# Shaping a minibinder for glucose-6-phosphate 1-epimerase

The target was a glucose-6-phosphate 1-epimerase sequence from a flowering plant, possibly a single domain of the enzyme. The site consisted mainly of β-strands bearing aromatic and aliphatic side chains, together with neighbouring loops and several arginines.

Target sequence: PFLEYIRAPGGLDKVVLRGRRSCSVEIRLFGGQVTSWKNDHGEELLFVSSKAIKPPKPFRGGIPICFPQFGTQGNLEQHGFARNRLWAIDDNPPPLPVNPAIKAFVDLILKPSEDDLKMWPHSFEFRLRIALGAGGDLSLTSRIRNTNTDGRPFSYTFAFHTYFSVSDIR

Starting minibinder, 70 residues: GKKKVLELILISEAEISALPDSPIDYDLQIIQFPDGRVEVYSKPSSAEDPDAVKPKEPKIIIRRYEEDEN

Structure prediction before any mutation:
């Protein structure tokens, strides 16, 4: 199958996207974080630390999503809270431009918790499409909506923070 | 042992309003290729809407180092 859901005792844990050959992408719902990307030869392209720290500390490696703050400039923890939250499958994503090269994708969504709103008092919907193309290419597409009902704008910085393993990439 | 790591950080900064958006619109897309190439696509500015908030041009930071993974 091109798409596989992997469950753990606490619920849905990971999504795996697979191409026709050996390429694949693995996404952890905690953090909306890509944790593995393999090329068509089955070679791992991403670095993930073997000394990985378990929640609540940030997972180092793969592709963390930094939002709504990149770095330490601001009042939030380094790189914001999104990488330390459980994301959900977006069962009703908005349409995106058709790309016939896409072989498998998953749409994730993050909305603020009550605690998130105490720290950062802005309502949002952060939608993320993670897609694996025919050539084993990996795309990440973000769509951030301001859902404040009072019309207040907000500012953010966000980042796709990719960790590559160079010893396996030429 | 030591592993060679390259960090590629694509950073987007914006101020956004609670205005209706096109359902096919997006803020940022990165496409990463197994050979190391990267393509970045950002939401185009709307010259037809004088009230539209213009996103800042995305920024890329690259870091290279060795990691001790014993």
């Amino acid at each position: 199958p091109f798409l596989e859901y992997i469950r753990a005792p606490g619920g849905l844990d990971k999504v795996v996207l697979r191409g026709r050959r050996s390429c694949s992408v693995e996404i952890r719902l905690f953090g909306g974080q890509v944790t593995s990307w393999k090329n068509d030869h089955g070679e791992e392209l991403l670095f993930v630390s073997s000394k990985a720290i378990k929640p609540p500390k940030p997972f180092r490696g793969g592709i963390p999503i930094c939002f709504p703050q990149f770095g330490t400039q601001g009042n939030l923890e380094q790189h914001g809270f999104a990488r330390n939250r459980l994301w959900a499958i977006d069962d009703n994503p908005p349409p995106l431009p058709v790309n016939p090269a896409i072989k498998a994708f998953v749409d994730l969504i993050l909305k603020p918790s009550e605690d998130d709103l105490k720290m950062w008092p802005h309502s949002f919907e952060f939608r993320l499409r993670i897609a694996l193309g025919a050539g084993g290419d990996l795309s990440l597409t973000s769509r951030i909506r301001n859902t404040n009902t009072d019309g207040r704008p907000f500012s953010y910085t966000f980042a796709f923070h990719t960790y590559f393993s160079v010893s396996d990439i030429r | 042992g030591k592993k060679k790591v390259l960090e590629l950080i694509l950073i987007s900064e914006a101020e956004i309003s609670a205005l209706p958006d096109s359902p096919i619109d997006y803020d940022l897309q990165i496409i990463q290729f197994p050979d190391g190439r990267v393509e970045v696509y950002s939401k185009p500015s709307s010259a037809e809407d004088p009230d539209a908030v213009k996103p800042k041009e995305p920024k890329i930071i690259i870091r290279r180092y060795e990691e001790d993974e014993n």

All structures and binding effects described here were computed rather than measured, and may be mistaken.

The binder's first strand paired, backbone to backbone, with target Phe154 to Val166, and its second with the target strand containing Leu138 and Ser142. Its fifth strand and tail lay by target Phe47 and Arg60. Each variant was made from the best design so far, called the template.

## The second strand, its preceding loop and accompanying sites

Q29T shortened a second-strand glutamine that lay against target Thr141 and hydrogen-bonded to it. The substitution was predicted to be harmless but offered no advantage, and the template was unchanged. Threonine kept the hydrogen bond without the packing, suggesting that a long side chain was unnecessary here.

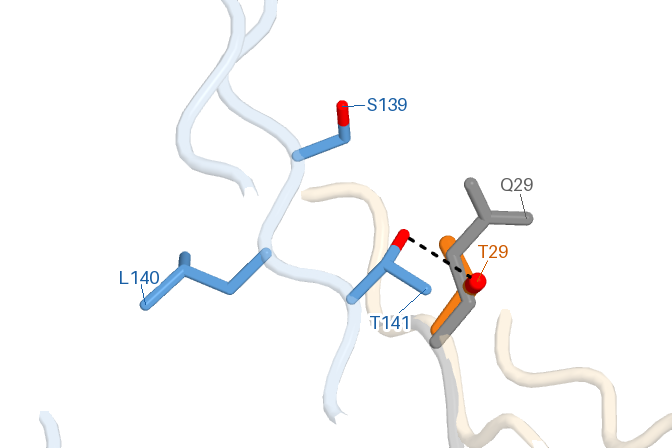
Q29T beside target Ser139, Leu140 and Thr141, with the old side chain gray, the new one orange and target residues blue. Dashes in these pictures mark polar contacts in a single prediction; some don't hold up in repeat predictions, and the text doesn't count them.

In the preceding loop, A18N replaced an alanine resting on target Asn146 and Gly151. Predicted binding stayed about level, and alanine was retained. Asparagine still touched Asn146 but traded the Gly151 contact for a hydrogen bond to the target's Asn148 backbone, perhaps an even exchange.

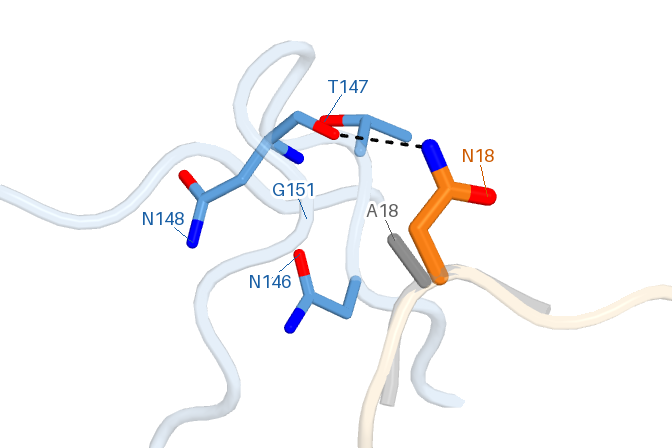
A18N with target Asn146, Thr147, Asn148 and Gly151.

L6K/Q32L altered both pairing strands. Binder Leu6 had lain on target Phe164, while binder Gln32 touched target Trp37 and hydrogen-bonded to Thr162. The pair was predicted to strengthen binding and became the template. Both positions kept their backbone pairing. Lys6 reached across target Phe164 and Val166, and Leu32 contacted Trp37 and Phe164. Leucine plausibly suited these aromatic neighbours better than a polar amide, while lysine's hydrocarbon stem could preserve packing, but neither substitution was tested alone.

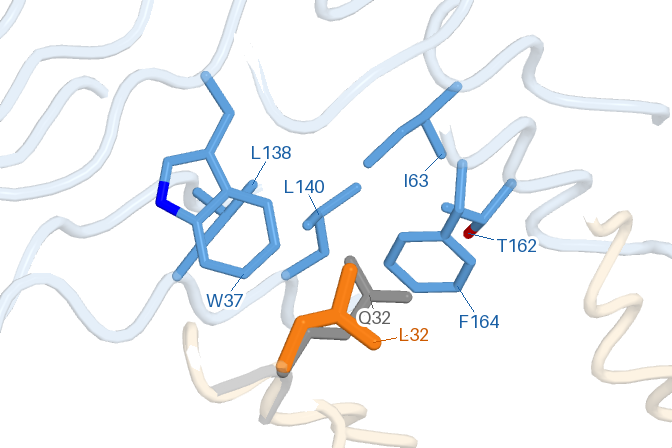
Q32L among target Trp37, Ile63, Leu138, Leu140, Thr162 and Phe164.

L32K/E67D replaced that leucine beside target Trp37 and Phe164, and shortened a fifth-strand glutamate that touched target Phe47 and formed a salt bridge with Arg60. A large predicted loss followed, and the variant was dropped. The binder shifted, with Lys32 lying among target Trp37, Ile63 and Leu138 and hydrogen-bonding to Thr162, while Asp67 had no persistent contact. Burying a charge and losing the salt bridge could each have contributed.

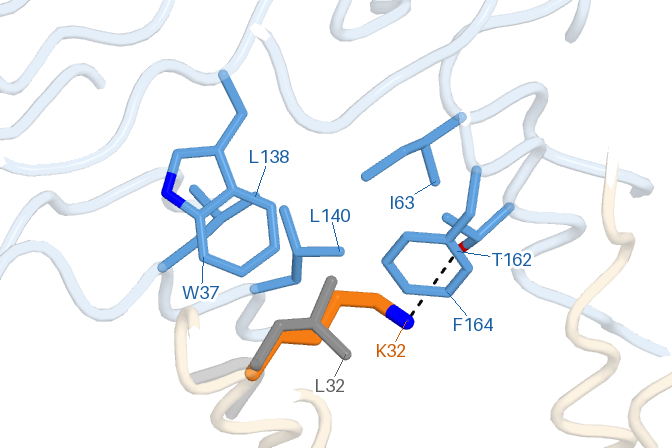
L32K surrounded by target Trp37, Ile63, Leu138, Thr162 and Phe164.

## The first and fifth strands and their neighbours

L10Y changed a first-strand leucine that met target Phe160 through both backbone and side chain. It was predicted to weaken binding and was not kept. Tyrosine preserved the backbone hydrogen bond but lost the packing, possibly because its rigid ring could not settle where the branched leucine had.

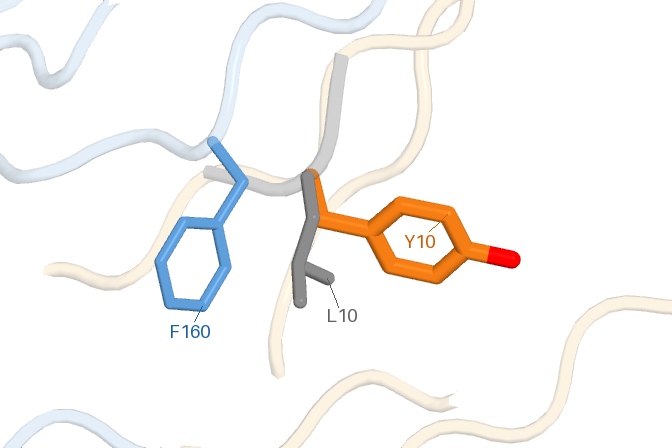
L10Y next to target Phe160.

On the fifth strand, R64L replaced an arginine lying against target Ile169. The predicted effect was neutral, so the template stood. Leucine touched the same residue, which suggested that the contact did not depend on charge.

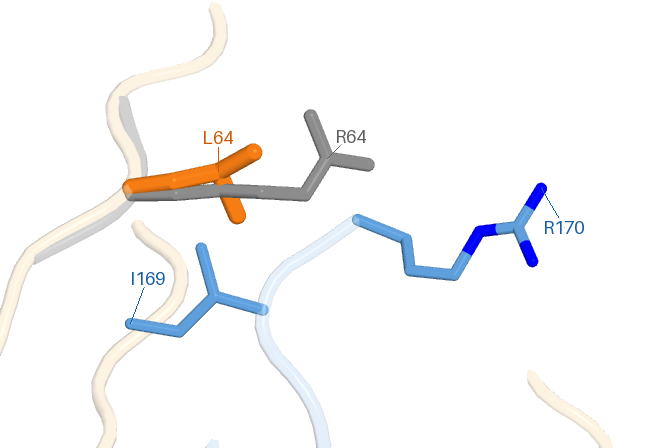
R64L near target Ile169 and Arg170.

L10A cut the leucine facing target Phe160 down to a methyl side chain. This was predicted to destabilize the complex severely, and leucine stayed. Alanine kept only the backbone hydrogen bond, and binder Lys3 and Lys4 lost packing on target Phe47 and Val166, respectively. Together with the tyrosine variant, this implied that position 10 needed a well-fitting hydrophobic side chain as well as strand pairing.

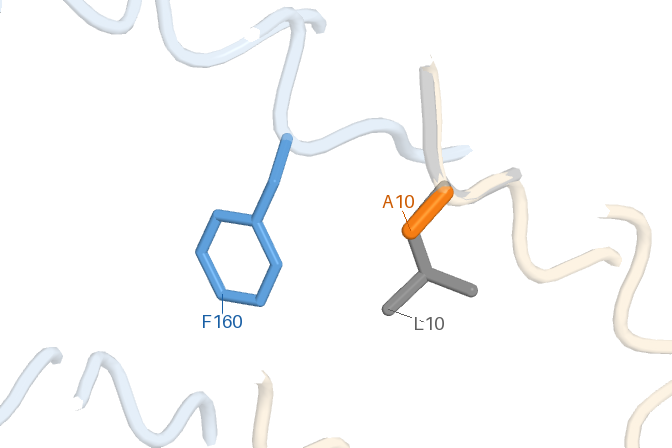
L10A opposite target Phe160.

S12A removed the hydroxyl from a serine whose backbone paired with target Phe158. The result was a predicted loss, and the variant was set aside. Alanine maintained the pairing, although packing disappeared elsewhere along the strand. The local contacts did not explain the preference for serine.

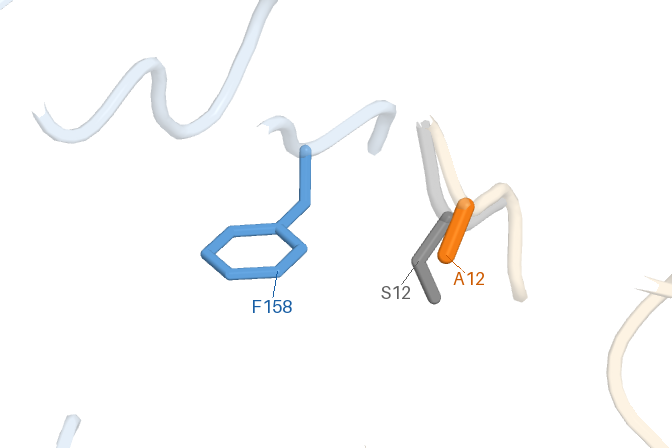
S12A beside target Phe158.

K4R/A14Y changed positions near both ends of the first strand. Binder Lys4 had touched target Val166, Asp168 and Ile169 and hydrogen-bonded to the Ser167 backbone, while binder Ala14 sat on target Tyr156. The combination was predicted to be harmful and was discarded. Arginine lost the Ser167 bond and the Asp168 contact, and tyrosine found no new partner. Either those losses or the added bulk might have been responsible.

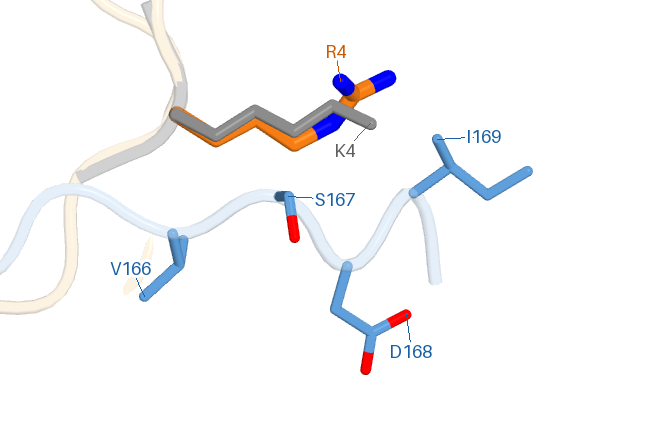
K4R with target Val166, Ser167, Asp168 and Ile169.

V5W/S12F put aromatic rings in place of the valine on target Phe47 and the serine paired with Phe158. Predicted binding weakened, and neither was carried forward. Trp5 added a contact with target Tyr163, and Phe12 lay against Phe158 and Phe160, but binder Leu10 lost its packing on Phe160. The new phenylalanine may have displaced a useful contact in making its own.

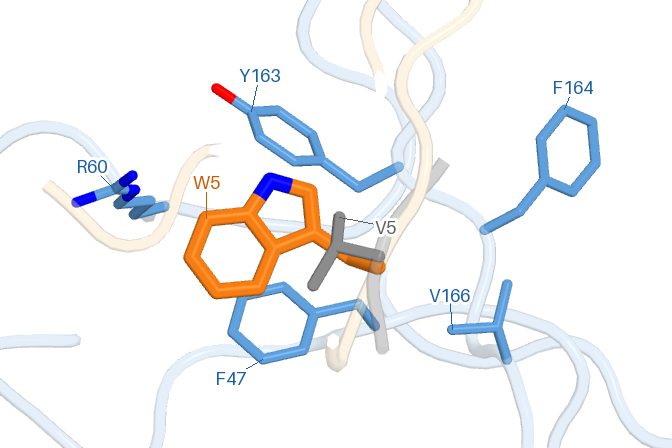
V5W near target Phe47, Arg60, Tyr163, Phe164 and Val166.

E7D/I31F shortened a glutamate lying across target His161 and Tyr163 and enlarged a second-strand isoleucine that only grazed target Asp137 to Ser139. The variant was predicted to destabilize the complex and was rejected. Asp7 retained only Tyr163, while Phe31 settled on Ser139. Lost reach toward His161 was one possible cause, though the two effects could not be separated.

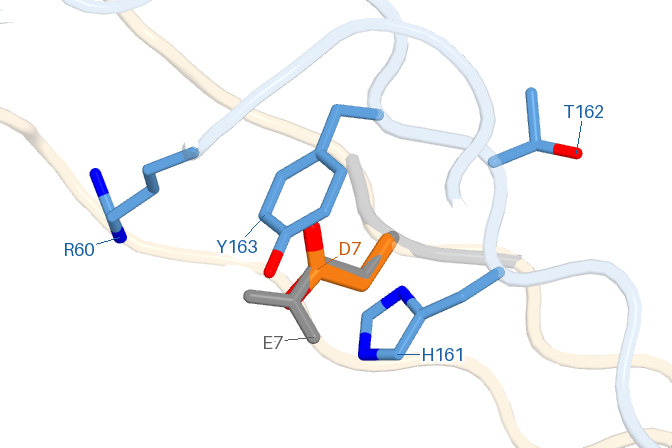
E7D with target Arg60, His161, Thr162 and Tyr163.

## The connecting loop and the strand faces

A18Y introduced a large ring at the loop alanine, which in this template touched target Asn146, Asn148 and Gly151. It brought a predicted loss and was not adopted. Tyrosine merely brushed Asn146. Since asparagine had been tolerated, this target loop probably had room for a modest side chain but not a bulky one.

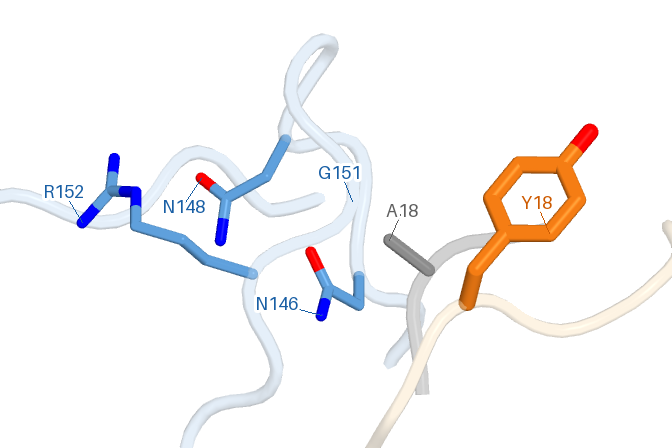
A18Y beside target Asn146, Asn148, Gly151 and Arg152.

I30A/E67L trimmed a second-strand isoleucine in contact with target Leu140 and Phe160, and replaced the glutamate by target Phe47 and Arg60. The pair was predicted to weaken binding greatly and was dropped. Ala30 kept its backbone pairing and the Phe160 contact but no longer packed against Leu140. Leu67, unable to form the salt bridge, moved to target Tyr163. Poorer hydrophobic filling and the missing charge pair were both plausible causes.

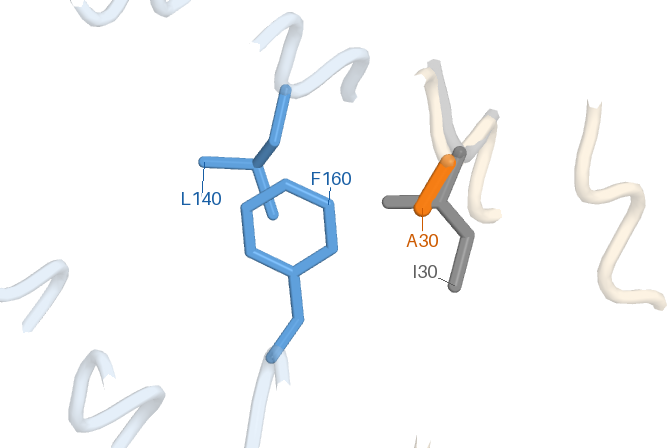
I30A with target Leu140 and Phe160.

E66Y replaced a fifth-strand glutamate that scarcely reached target Ile169. The predicted loss was large, and glutamate remained. Tyrosine did rest against Ile169, but binder Lys3, Lys4 and Glu13 lost packing on target Phe47, Val166 and Thr157, respectively. Accommodating the ring may have disturbed the seating of the first strand.

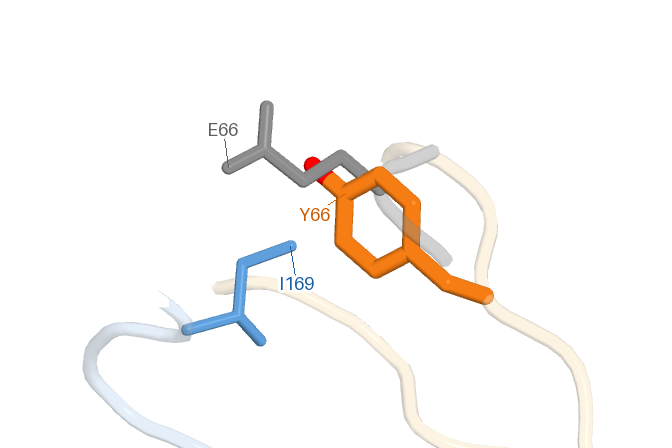
E66Y beside target Ile169, with the old binder superimposed on the new pose.

S17R lengthened a loop serine in marginal contact with target Asn146 and Pro153. It was predicted to be harmful, leaving the template unchanged. Arginine engaged those residues no more closely, while the adjacent binder Ala18 lost contact with target Asn148 and Gly151. The substitution seemed to unsettle the loop without compensation.

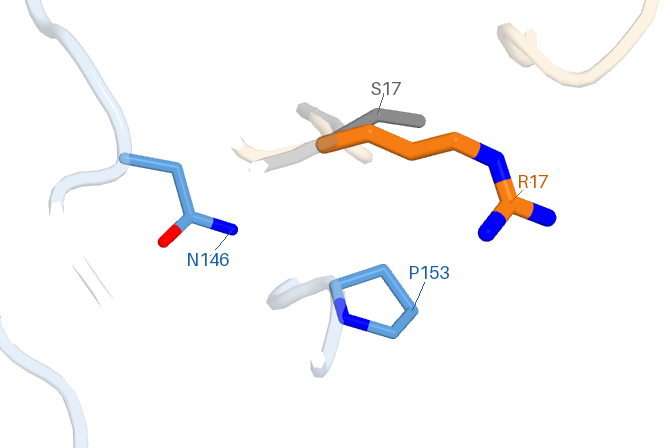
S17R near target Asn146 and Pro153.

L10W/I30Q changed the leucine and isoleucine that approached target Phe160 from the two pairing strands, the isoleucine also touching Leu140. The variant was predicted to destabilize the complex strongly and was discarded. Trp10 touched Phe160 but lost its backbone hydrogen bond, and Gln30 gave up packing on Leu140 while bonding to target Thr162. An oversized ring and a polar amide probably both fitted this hydrophobic region poorly, though their shares were unknown.

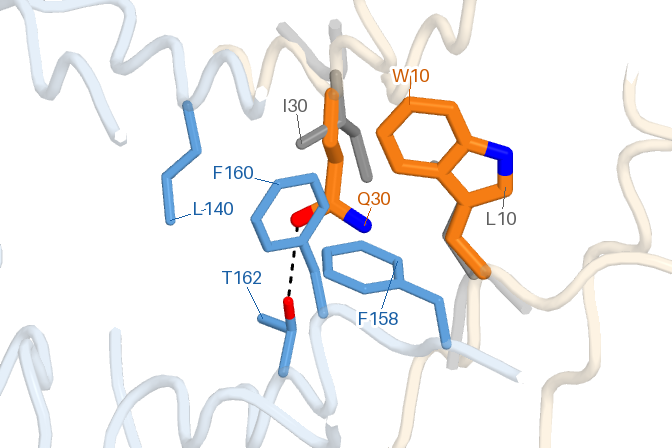
L10W/I30Q among target Leu140, Phe158, Phe160 and Thr162.

## The polar face of the second strand

D27E added a methylene group to an aspartate that lay against target Arg143 and formed a salt bridge with it. This gave a predicted gain, and the variant became the template. Glutamate preserved both interactions and also reached target Thr141. Its extra length apparently allowed more packing without sacrificing the charge pair.

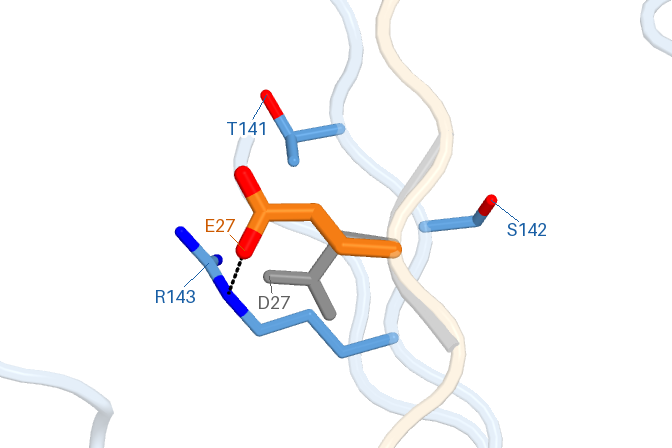
D27E with target Thr141, Ser142 and Arg143.

Q29I placed a branched hydrophobic residue where glutamine had touched and hydrogen-bonded to target Thr141. Predicted binding was essentially unchanged, and glutamine was kept. Isoleucine retained the packing without the bond, the reverse of threonine earlier, so neither interaction appeared individually essential.

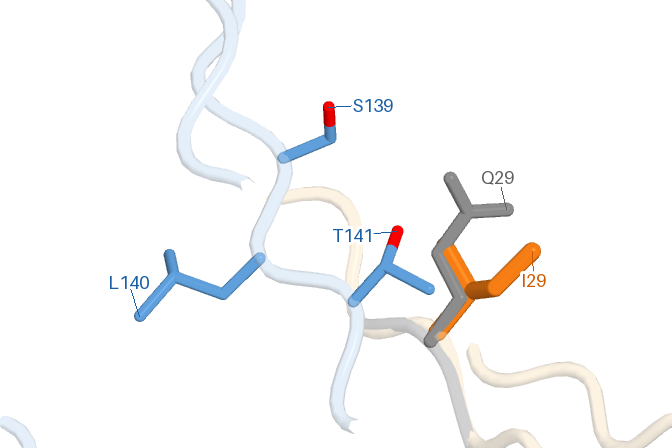
Q29I beside target Ser139, Leu140 and Thr141.

## The interface as a whole

The best design carried L6K/D27E/Q32L. It was predicted to bind far better than the starting minibinder, and its interface was modelled with confidence.

Final sequence: GKKKVKELILISEAEISALPDSPIDYELQIILFPDGRVEVYSKPSSAEDPDAVKPKEPKIIIRRYEEDEN

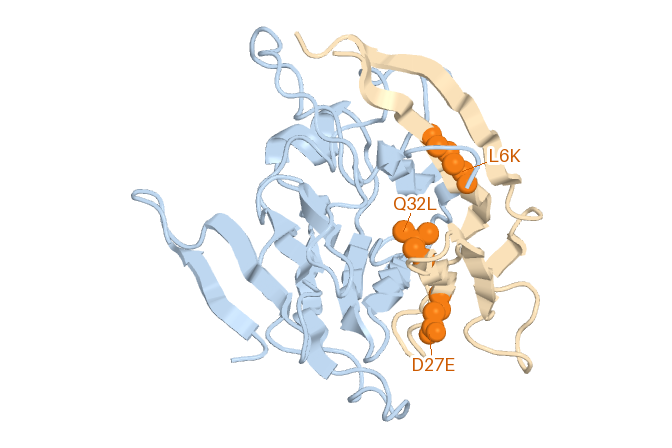
The final complex, with the target pale blue, the binder pale orange and the side chains of L6K/D27E/Q32L as orange spheres.

The predictions favored a binder that paired two strands with the target and placed well-fitting aliphatic side chains on its hydrophobic face: Leu10 on target Phe160, Ile30 on Leu140 and Phe160, and Leu32 on Trp37 and Phe164, accompanied by Lys6 across Phe164 and Val166. Of these, only position 10 was tested alone. They also favored glutamates that reached target arginines, at binder position 27 for Arg143 and, on the evidence of paired substitutions, at 67 for Arg60.

Binder positions 29 and 64 tolerated the alternatives tried, whereas the predictions preferred serine at 12 and 17, a compact residue at 18 and glutamate at 66. They argued against shrinking or enlarging Leu10, probably against polar groups at 30 and 32, and against bulky rings whose new contacts came at the expense of existing packing along the first strand.